Interviewer: The target is an antibiotic biosynthesis monooxygenase from an unclassified Mycobacterium, and the sequence may be one domain of it.
Target sequence: MPVTVLLELRFKPDAVSQGRELMQRTLQVTRGFEGNLRTDVLIDQDDEAHWIVYEEWATVEHDEAYRAFRAGEGKVTELPPLLAAPPAKTRYETADV
Starting antibody Fv, heavy-chain and light-chain: VH: QVQLVQSGAEVKKPGSSVKVSCKASGGSISNLNISWVRQAPGQGLEWMGWIMSAFGSTNYAQKFQGRVIITADESSNTAYMELNSLKSEDTAVYYCAKLAAAGSSSSSYELARTFDIWGQGTMVTVSS VL: DIVLTQTPLSLPVSLGDQASISCRSSQSLVDSNGNNYLHWYLQKPGQSPKLLIYKGSNRASGVPDRFSGSGSGTDFTLKISRVEAEDLGVYFCSQTFTLLTITFGAGTKLELK

Modelled complex:
Amino acid sequence: MPVTVLLELRFKPDAVSQGRELMQRTLQVTRGFEGNLRTDVLIDQDDEAHWIVYEEWATVEHDEAYRAFRAGEGKVTELPPLLAAPPAKTRYETADV
Amino acid sequence: QVQLVQSGAEVKKPGSSVKVSCKASGGSISNLNISWVRQAPGQGLEWMGWIMSAFGSTNYAQKFQGRVIITADESSNTAYMELNSLKSEDTAVYYCAKLAAAGSSSSSYELARTFDIWGQGTMVTVSS
Amino acid sequence: DIVLTQTPLSLPVSLGDQASISCRSSQSLVDSNGNNYLHWYLQKPGQSPKLLIYKGSNRASGVPDRFSGSGSGTDFTLKISRVEAEDLGVYFCSQTFTLLTITFGAGTKLELK
């Protein structure tokens, strides 16, 4: 069953340009990962440092495998220093409403 | 509101391992950023590492690199800290603490990067 | 590693005294927007630490206005205008500047003379 993940990122103001370059490379890997159906970056029109990474995964298991990859060999050690706050993640199921 | 409840006190022999649990309630562990901080008797606070479950990342203080493993288990809603090759100087109270993340409200955002919720602590005694 | 040096390590007071605690960082903790990633915690005997001051000068919810934080960059101060019995305990500064590593000062024990 497909799931949607929203990952909220807040970059330090002086790190937005560097964050964009890093995330372009990082999300290329994400979009190629098994079970990724879609990954979009949404940027707050009032704050260029505030992003939502919108992800769709074929199953919860695919999302979990991707997170395990990022906890291990796919680690992005360059990202935490660029952030103004720790990331926030929420997983959703799609409702028929 | 998030609460963190830790496992009970343990007595260990040198050279063994300990695994301390930190069960979350009022929120999903997969959305929390958890640090482990220890305090030897009569001493100050020492940060050991964090798991940022939202991004699936871990990082450890250099002093503990190679000996500490921090994990989170979504099915039990619990974070764990495992410390291997215990020595007597590892005797301490071990705390889990939530590192506040960017939130939906301005109050949550302003408190980001602080330890806003702490577990009650777990005494680990290492003696021969 | 960012080192935080707290002084004094022990601060004996009488109730009603003014108290001042220093935290000095080996590196600047301020970002380009003026945010200081230096926080103060109070640990009362037998309790877990609790957040007192965040981002150098902001009081956490429920913290009395007799507590104030000041400073920027590398030098920070926590002041208590009139010490009460409930203020006794150990005060820690902590930095979260890079999120890669988090460090604490050694602590300042506020205790009765």
Structures and binding effects alike are computed here, not measured, and may be mistaken. Residues are numbered sequentially along each chain. The first mutant combines heavy-chain Asn33Phe in CDR-H1, Ser57Val in CDR-H2 and Ala101Phe in CDR-H3. What do the old residues touch, and what happens?

Designer: In the starting design, which is the working design for now, heavy-chain Asn33 packs against target Pro86, and its side chain hydrogen-bonds to the backbone of Pro87. Ser57 only grazes target Arg70 and Ala71, while Ala101 sits against Pro86 and Ala88. The mutant is predicted to be strongly harmful, so the working design stays. The model finds no dependable placement for it, leaving no new contacts to read. Phenylalanine cannot make asparagine's side-chain hydrogen bond, which may contribute, but the three substitutions can't be separated.

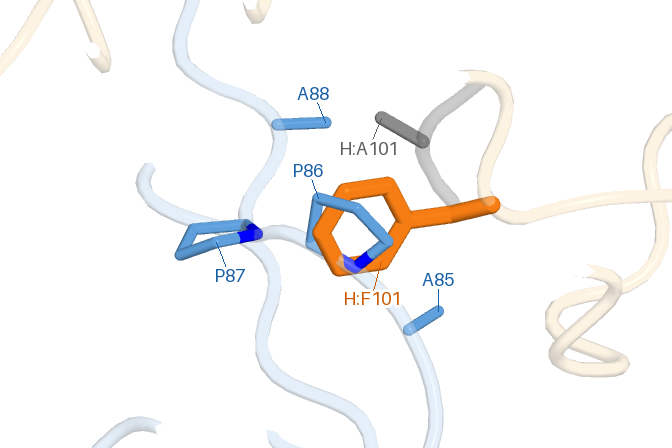
Heavy-chain Ala101Phe laid onto the earlier design's pose, with the old side chain in gray, the new one in orange and target residues Ala85, Pro86, Pro87 and Ala88 in blue. Only one of the repeated predictions is pictured each time, with dashes for its possible hydrogen bonds; a bond that most other predictions lack is treated as absent in the text.

Interviewer: Now heavy-chain Arg113Lys in CDR-H3, with light-chain Thr98Ile and Leu99Pro in CDR-L3.

Designer: Heavy-chain Arg113 lies near target Lys12, a like charge. It also packs on Ala84, and its side chain hydrogen-bonds to the backbone of Leu83 and Ala84. Light-chain Thr98 makes only slight contact with target Lys12, Pro80 and Pro81; its neighbor Leu99 packs on Pro80, Ala85 and Pro86. This mutant is predicted to bind much more weakly, and the working design is unchanged. Again no trustworthy pose emerges. Lysine keeps the positive charge near Lys12, so any repulsion there probably remains, though that doesn't explain the loss.

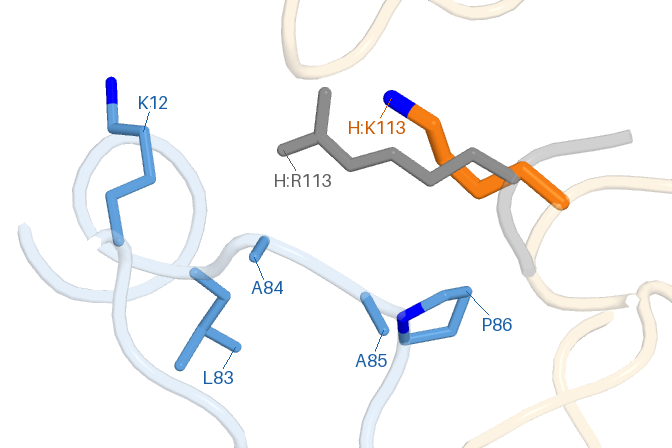
Heavy-chain Arg113Lys beside target residues Lys12, Leu83, Ala84, Ala85 and Pro86.

Interviewer: Take heavy-chain Ala101Trp by itself.

Designer: Ala101 is the small CDR-H3 residue resting on target Pro86 and Ala88. Replacing it with tryptophan is predicted to be severely deleterious, and the working design stands. The model can't place this mutant reliably either. Since nothing else changes, the loss belongs to this substitution, and the likely reason is size: tryptophan is far bulkier than alanine.

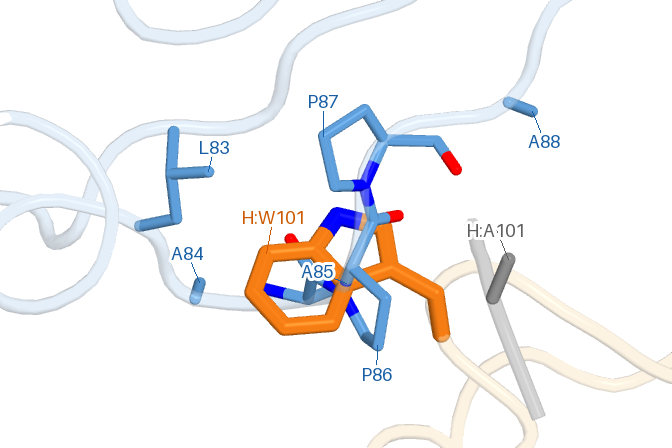
Heavy-chain Ala101Trp laid onto the earlier design's pose, near target residues Leu83, Ala84, Ala85, Pro86, Pro87 and Ala88.

Interviewer: What about heavy-chain Ala54Pro in CDR-H2 and Leu99Ile in CDR-H3, together with light-chain Thr98Val in CDR-L3?

Designer: Heavy-chain Ala54 packs on target Pro87, Ala88 and Lys89, and heavy-chain Leu99 on Pro86. Light-chain Thr98 has its slight contact with Lys12, Pro80 and Pro81. The combination is expected to hurt, plainly though less severely than the mutants before it, and it is not carried forward. With no confident placement, the contacts offer no explanation and no way to single out one substitution.

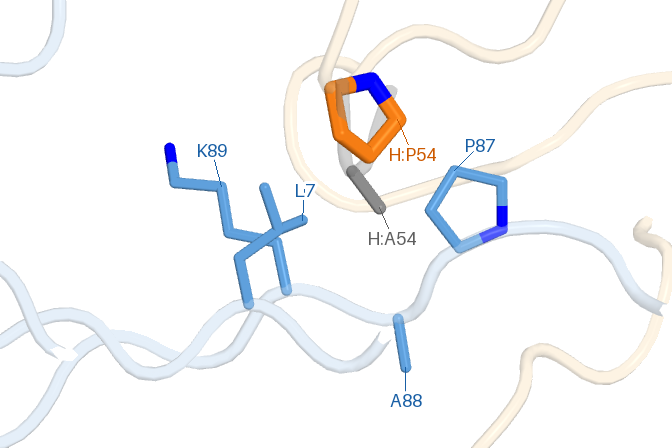
Heavy-chain Ala54Pro near target residues Leu7, Pro87, Ala88 and Lys89.

Interviewer: Back to heavy-chain Arg113, this time Arg113Ala alone.

Designer: That removes the side chain that hydrogen-bonds to the backbone of target Leu83 and Ala84, along with its positive charge near Lys12. The predicted gain is large, and this mutant becomes the working design. Ala113 now packs on target Pro86. Elsewhere, light-chain Asp31 picks up Pro13 and light-chain Tyr37 picks up Lys12 and Ala84, while heavy-chain Phe55 gives up Val76. The likely reason is relief of charge repulsion with Lys12, which seems to outweigh the lost hydrogen bonds.

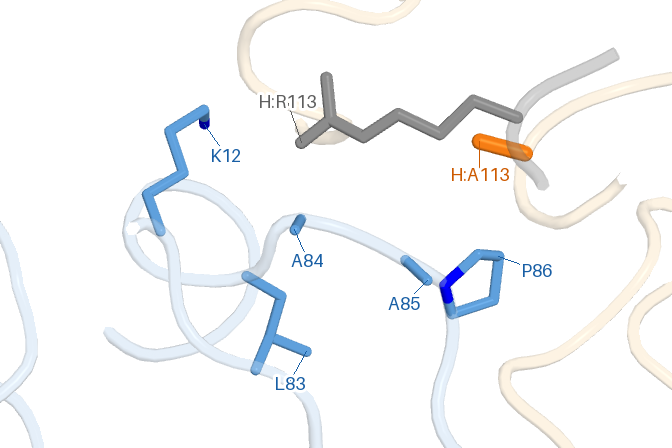
Heavy-chain Arg113Ala near target residues Lys12, Leu83, Ala84, Ala85 and Pro86.

Interviewer: Next, heavy-chain Ala101Phe with Gly103Trp, both in CDR-H3.

Designer: In the working design Ala101 packs on target Ala88, and Gly103 just brushes Glu8 and Arg10. The mutant is predicted to be very harmful, so Ala101 and Gly103 stay. No reliable pose is available. Both substitutions put a large aromatic ring where a small residue was, and crowding is a reasonable suspicion, but their shares can't be divided.

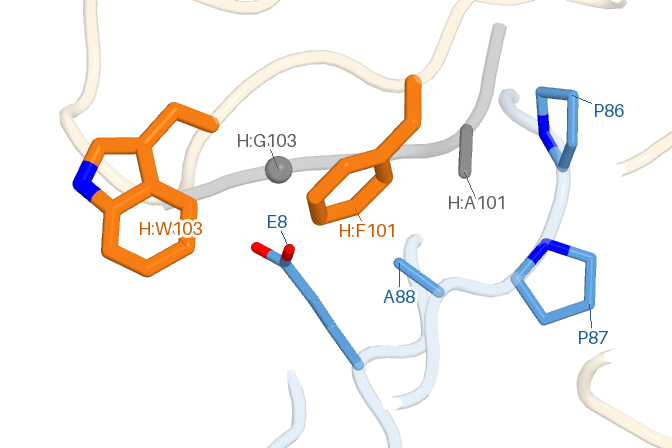
Heavy-chain Ala101Phe and Gly103Trp near target residues Glu8, Pro86, Pro87 and Ala88.

Interviewer: And heavy-chain Ala100Val and Ala113Ser in CDR-H3, plus light-chain Asn33Asp in CDR-L1?

Designer: Heavy-chain Ala100 barely meets target Pro86, Ala113 packs on that same proline, and light-chain Asn33 packs on Pro13. Taken together, the substitutions are predicted to be neutral, and the working design is kept. Val100 still only skims Pro86, Ser113 has loose contact with Ala84, Ala85 and Pro86, and light-chain Asp33 still packs on Pro13. Serine is small and uncharged like alanine, which may be why position 113 tolerates it.

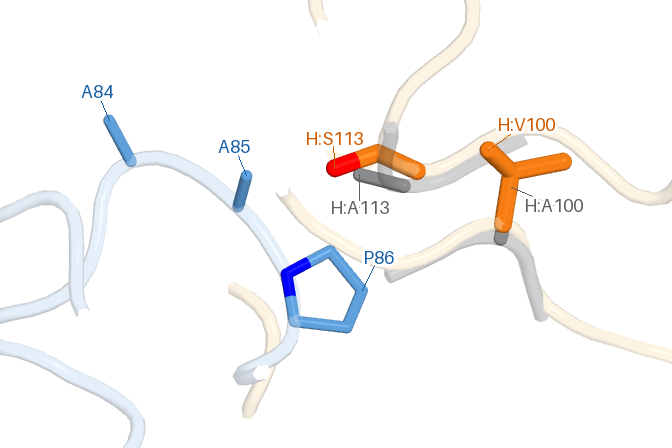
Heavy-chain Ala113Ser and Ala100Val near target residues Ala84, Ala85 and Pro86.

Interviewer: Then heavy-chain Leu111Tyr in CDR-H3 with light-chain Thr98Asp in CDR-L3.

Designer: Heavy-chain Leu111 has no steady contact with the target, and light-chain Thr98 only grazes Pro81. The pair is predicted to be beneficial, a plain gain, and becomes the working design. Yet Tyr111 still has no steady contact, and Asp98 still only grazes Pro81. Light-chain Leu100 gains target Pro80, while heavy-chain Gly56 loses a backbone hydrogen bond with Ala71. These contacts don't really explain the improvement, and neither substitution can claim it alone.

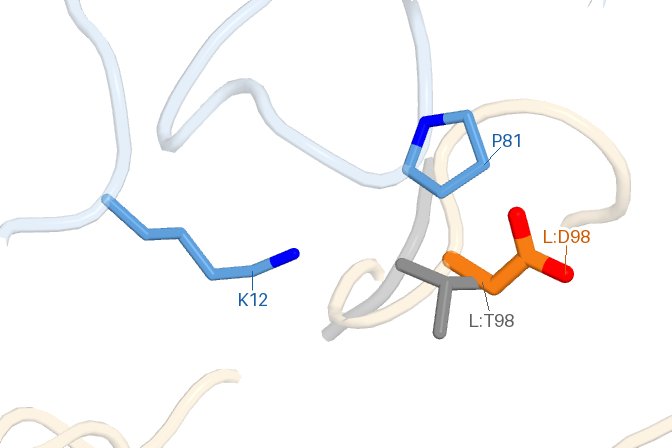
Light-chain Thr98Asp near target residues Lys12 and Pro81.

Interviewer: Consider heavy-chain Ala101Gly and Tyr109Arg in CDR-H3, with light-chain Leu99Glu in CDR-L3.

Designer: Heavy-chain Ala101 packs on target Ala88 and Tyr109 on Arg10. Light-chain Leu99 packs on Pro80, Leu83, Ala85 and Pro86. The mutant is expected to hurt badly, and the working design holds. Gly101 has only light contact with Pro86, Pro87 and Ala88, Arg109 has none that lasts, and light-chain Glu99 merely skims Leu83, Ala84 and Ala85. A charged glutamate probably suits that nonpolar patch poorly, though the other two substitutions may share the blame.

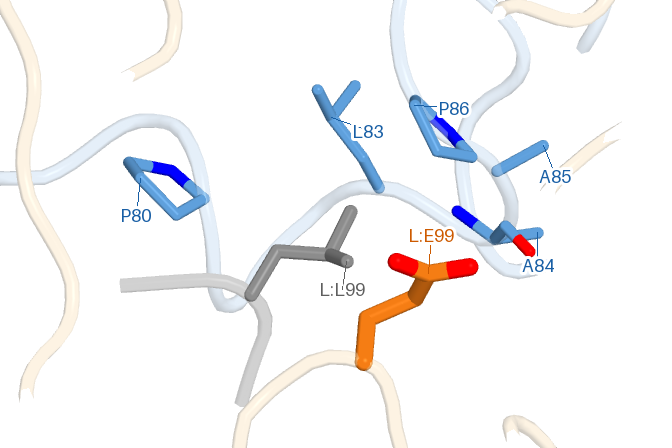
Light-chain Leu99Glu near target residues Pro80, Leu83, Ala84, Ala85 and Pro86.

Interviewer: How about heavy-chain Ala101Ser with light-chain Asp31Asn in CDR-L1 and Leu99Ile in CDR-L3?

Designer: Heavy-chain Ala101 rests on target Ala88, light-chain Asp31 on Pro13, and light-chain Leu99 on Pro80, Leu83, Ala85 and Pro86. A large predicted loss follows, and none of the three is adopted. Ser101 actually touches both Pro86 and Ala88, but light-chain Asn31 loses its steady contact and Ile99 keeps only Leu83. Isoleucine is as nonpolar as leucine but branches differently, so side-chain shape may matter here; the mixture leaves that unproven.

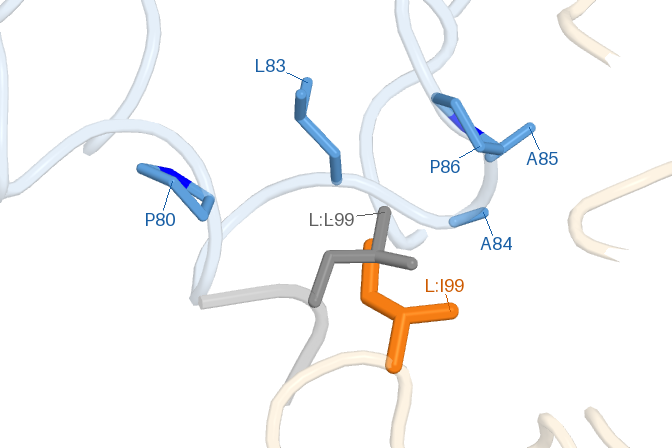
Light-chain Leu99Ile near target residues Pro80, Leu83, Ala84, Ala85 and Pro86.

Interviewer: Now heavy-chain Ala54Gln in CDR-H2 and light-chain Tyr37Ile in CDR-L1.

Designer: Heavy-chain Ala54 packs on target Pro87, and light-chain Tyr37 on Lys12 and Ala84. The double mutant is predicted to bind far more weakly, so both original residues remain. Gln54 reaches Leu7, Pro87 and Lys89, but Ile37 has no steady contact. The whole pose shifts, and heavy-chain Ala102 loses its backbone hydrogen bond with Pro86. Isoleucine lacks tyrosine's aromatic ring, a possible factor, but the pair can't be untangled.

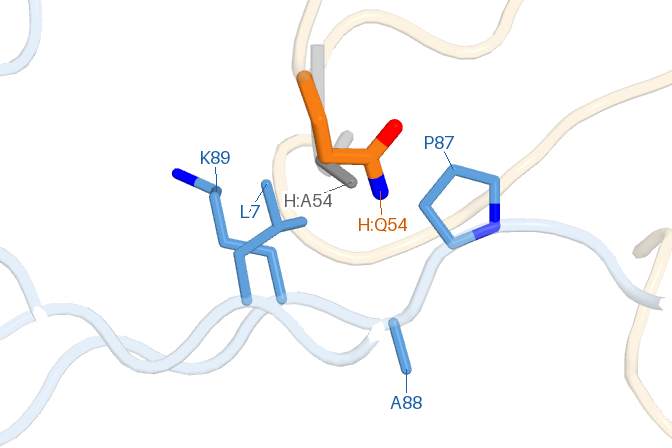
Heavy-chain Ala54Gln near target residues Leu7, Pro87, Ala88 and Lys89.

Interviewer: Heavy-chain Phe55Ala in CDR-H2, Gly103Ala in CDR-H3 and light-chain Tyr37His in CDR-L1 come as a set.

Designer: Heavy-chain Phe55 packs on target Leu79 and Pro87, the backbone of Gly103 hydrogen-bonds to Arg10, and light-chain Tyr37 covers Lys12 and Ala84. The set is predicted to be highly deleterious, leaving the working design as it was. Ala55 scarcely touches Pro87, Ala103 loses its contact, and His37 only brushes Ala84. The pose moves here too. Alanine is probably too small to replace phenylalanine's packing, but it isn't the only suspect.

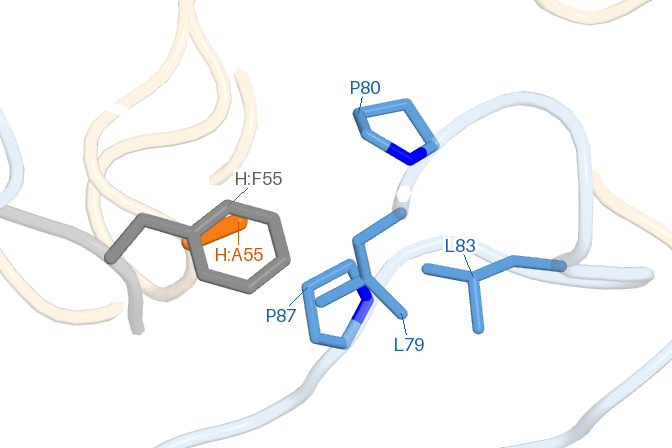
Heavy-chain Phe55Ala near target residues Leu79, Pro80, Leu83 and Pro87.

Interviewer: Light-chain Leu99Lys, alone?

Designer: Leu99 is the CDR-L3 residue packed on target Pro80, Leu83, Ala85 and Pro86. Lysine there is predicted to be harmful, by a wide margin, and leucine stays. Lys99 packs on Pro81 instead, and light-chain Tyr37 loses Lys12. As the only substitution, it accounts for the loss; a positive charge likely fits this nonpolar surface badly.

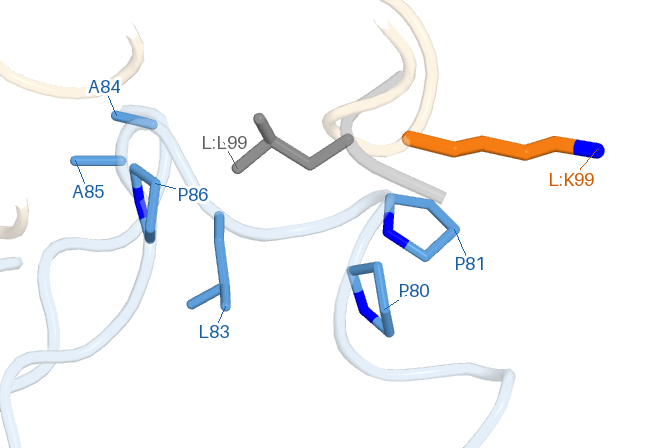
Light-chain Leu99Lys near target residues Pro80, Pro81, Leu83, Ala84, Ala85 and Pro86.

Interviewer: Next come heavy-chain Ser57Met in CDR-H2 and Tyr109Ser in CDR-H3, with light-chain Phe97Tyr in CDR-L3.

Designer: Heavy-chain Ser57 packs on target Ala71 and Tyr109 on Arg10. Light-chain Phe97 packs on Lys12 and hydrogen-bonds to it through its own backbone. This mutant is predicted to be helpful, a clear gain, and becomes the working design. Met57 packs on Lys75, Val76 and Pro80, Ser109 has no steady contact, and Tyr97 keeps both of Phe97's interactions. Methionine's longer, nonpolar side chain plausibly helps by covering more surface, but the credit belongs to the trio.

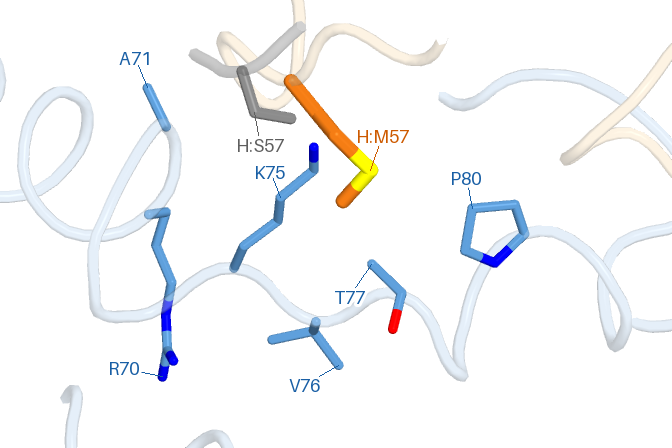
Heavy-chain Ser57Met near target residues Arg70, Ala71, Lys75, Val76, Thr77 and Pro80.

Interviewer: And light-chain Tyr97Phe with Leu100Met, both in CDR-L3?

Designer: Tyr97 packs on target Lys12 and bonds to it through its backbone, while Leu100 packs on Pro80 and Pro81. The pair is predicted to be harmless but no improvement, so the working design remains. Phe97 and Met100 keep those same contacts, which fits the flat result. Around them, light-chain Ser32 gains a hydrogen bond to Asp14, while heavy-chain Thr58 loses its backbone hydrogen bond to Lys75 and light-chain Leu99 loses Pro80.

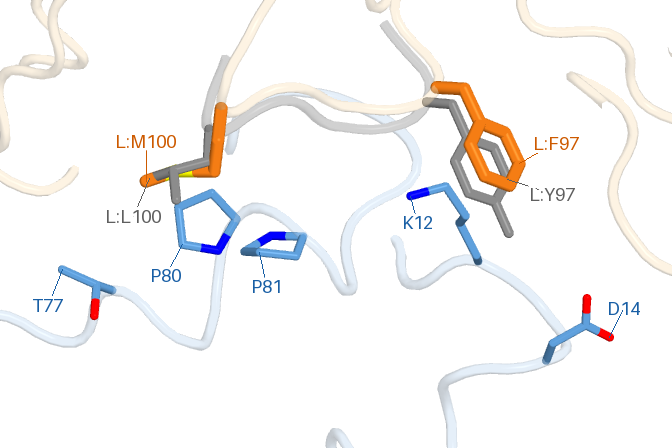
Light-chain Leu100Met and Tyr97Phe near target residues Lys12, Asp14, Thr77, Pro80 and Pro81.

Interviewer: Which design is best overall?

Designer: The one carrying heavy-chain Ser57Met, Tyr109Ser, Leu111Tyr and Arg113Ala, with light-chain Phe97Tyr and Thr98Asp. It is predicted to bind much more tightly than the start.
Final design, heavy-chain and light-chain: VH: QVQLVQSGAEVKKPGSSVKVSCKASGGSISNLNISWVRQAPGQGLEWMGWIMSAFGMTNYAQKFQGRVIITADESSNTAYMELNSLKSEDTAVYYCAKLAAAGSSSSSSEYAATFDIWGQGTMVTVSS VL: DIVLTQTPLSLPVSLGDQASISCRSSQSLVDSNGNNYLHWYLQKPGQSPKLLIYKGSNRASGVPDRFSGSGSGTDFTLKISRVEAEDLGVYFCSQTYDLLTITFGAGTKLELK

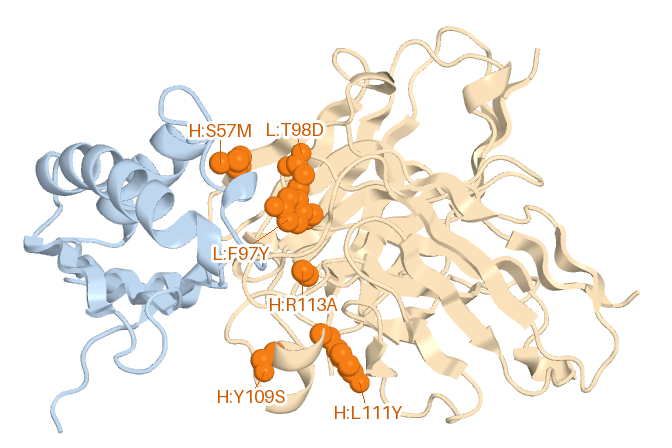
The whole final complex, with the target in pale blue, the binder in pale orange and the side chains that differ from the start as orange spheres.

Interviewer: So what does this target want from a binder?

Designer: The predictions favor small or nonpolar side chains against its proline- and alanine-rich surface. Light-chain position 99 is best left as leucine: lysine alone is costly, and proline, glutamate and isoleucine all appear in losing combinations. Heavy-chain position 101 favors alanine. Tryptophan alone is harmful there, phenylalanine fails in two combinations, and even glycine and serine appear only in losing ones.

At heavy-chain position 113, near target Lys12, the predictions favor a small, uncharged residue: alanine helps by itself, and serine is tolerated. Heavy-chain position 57 seems to welcome methionine, although valine sits in a losing mixture. Aromatic residues look useful at heavy-chain 55 and light-chain 37, with the caution that their replacements were never tested alone. Light-chain 97 accepts either phenylalanine or tyrosine.

What to avoid is bulk at heavy-chain 101, charge at light-chain 99 and positive charge at heavy-chain 113. The benefits linked to heavy-chain Tyr111 and light-chain Asp98 remain unexplained, so they make weak general rules.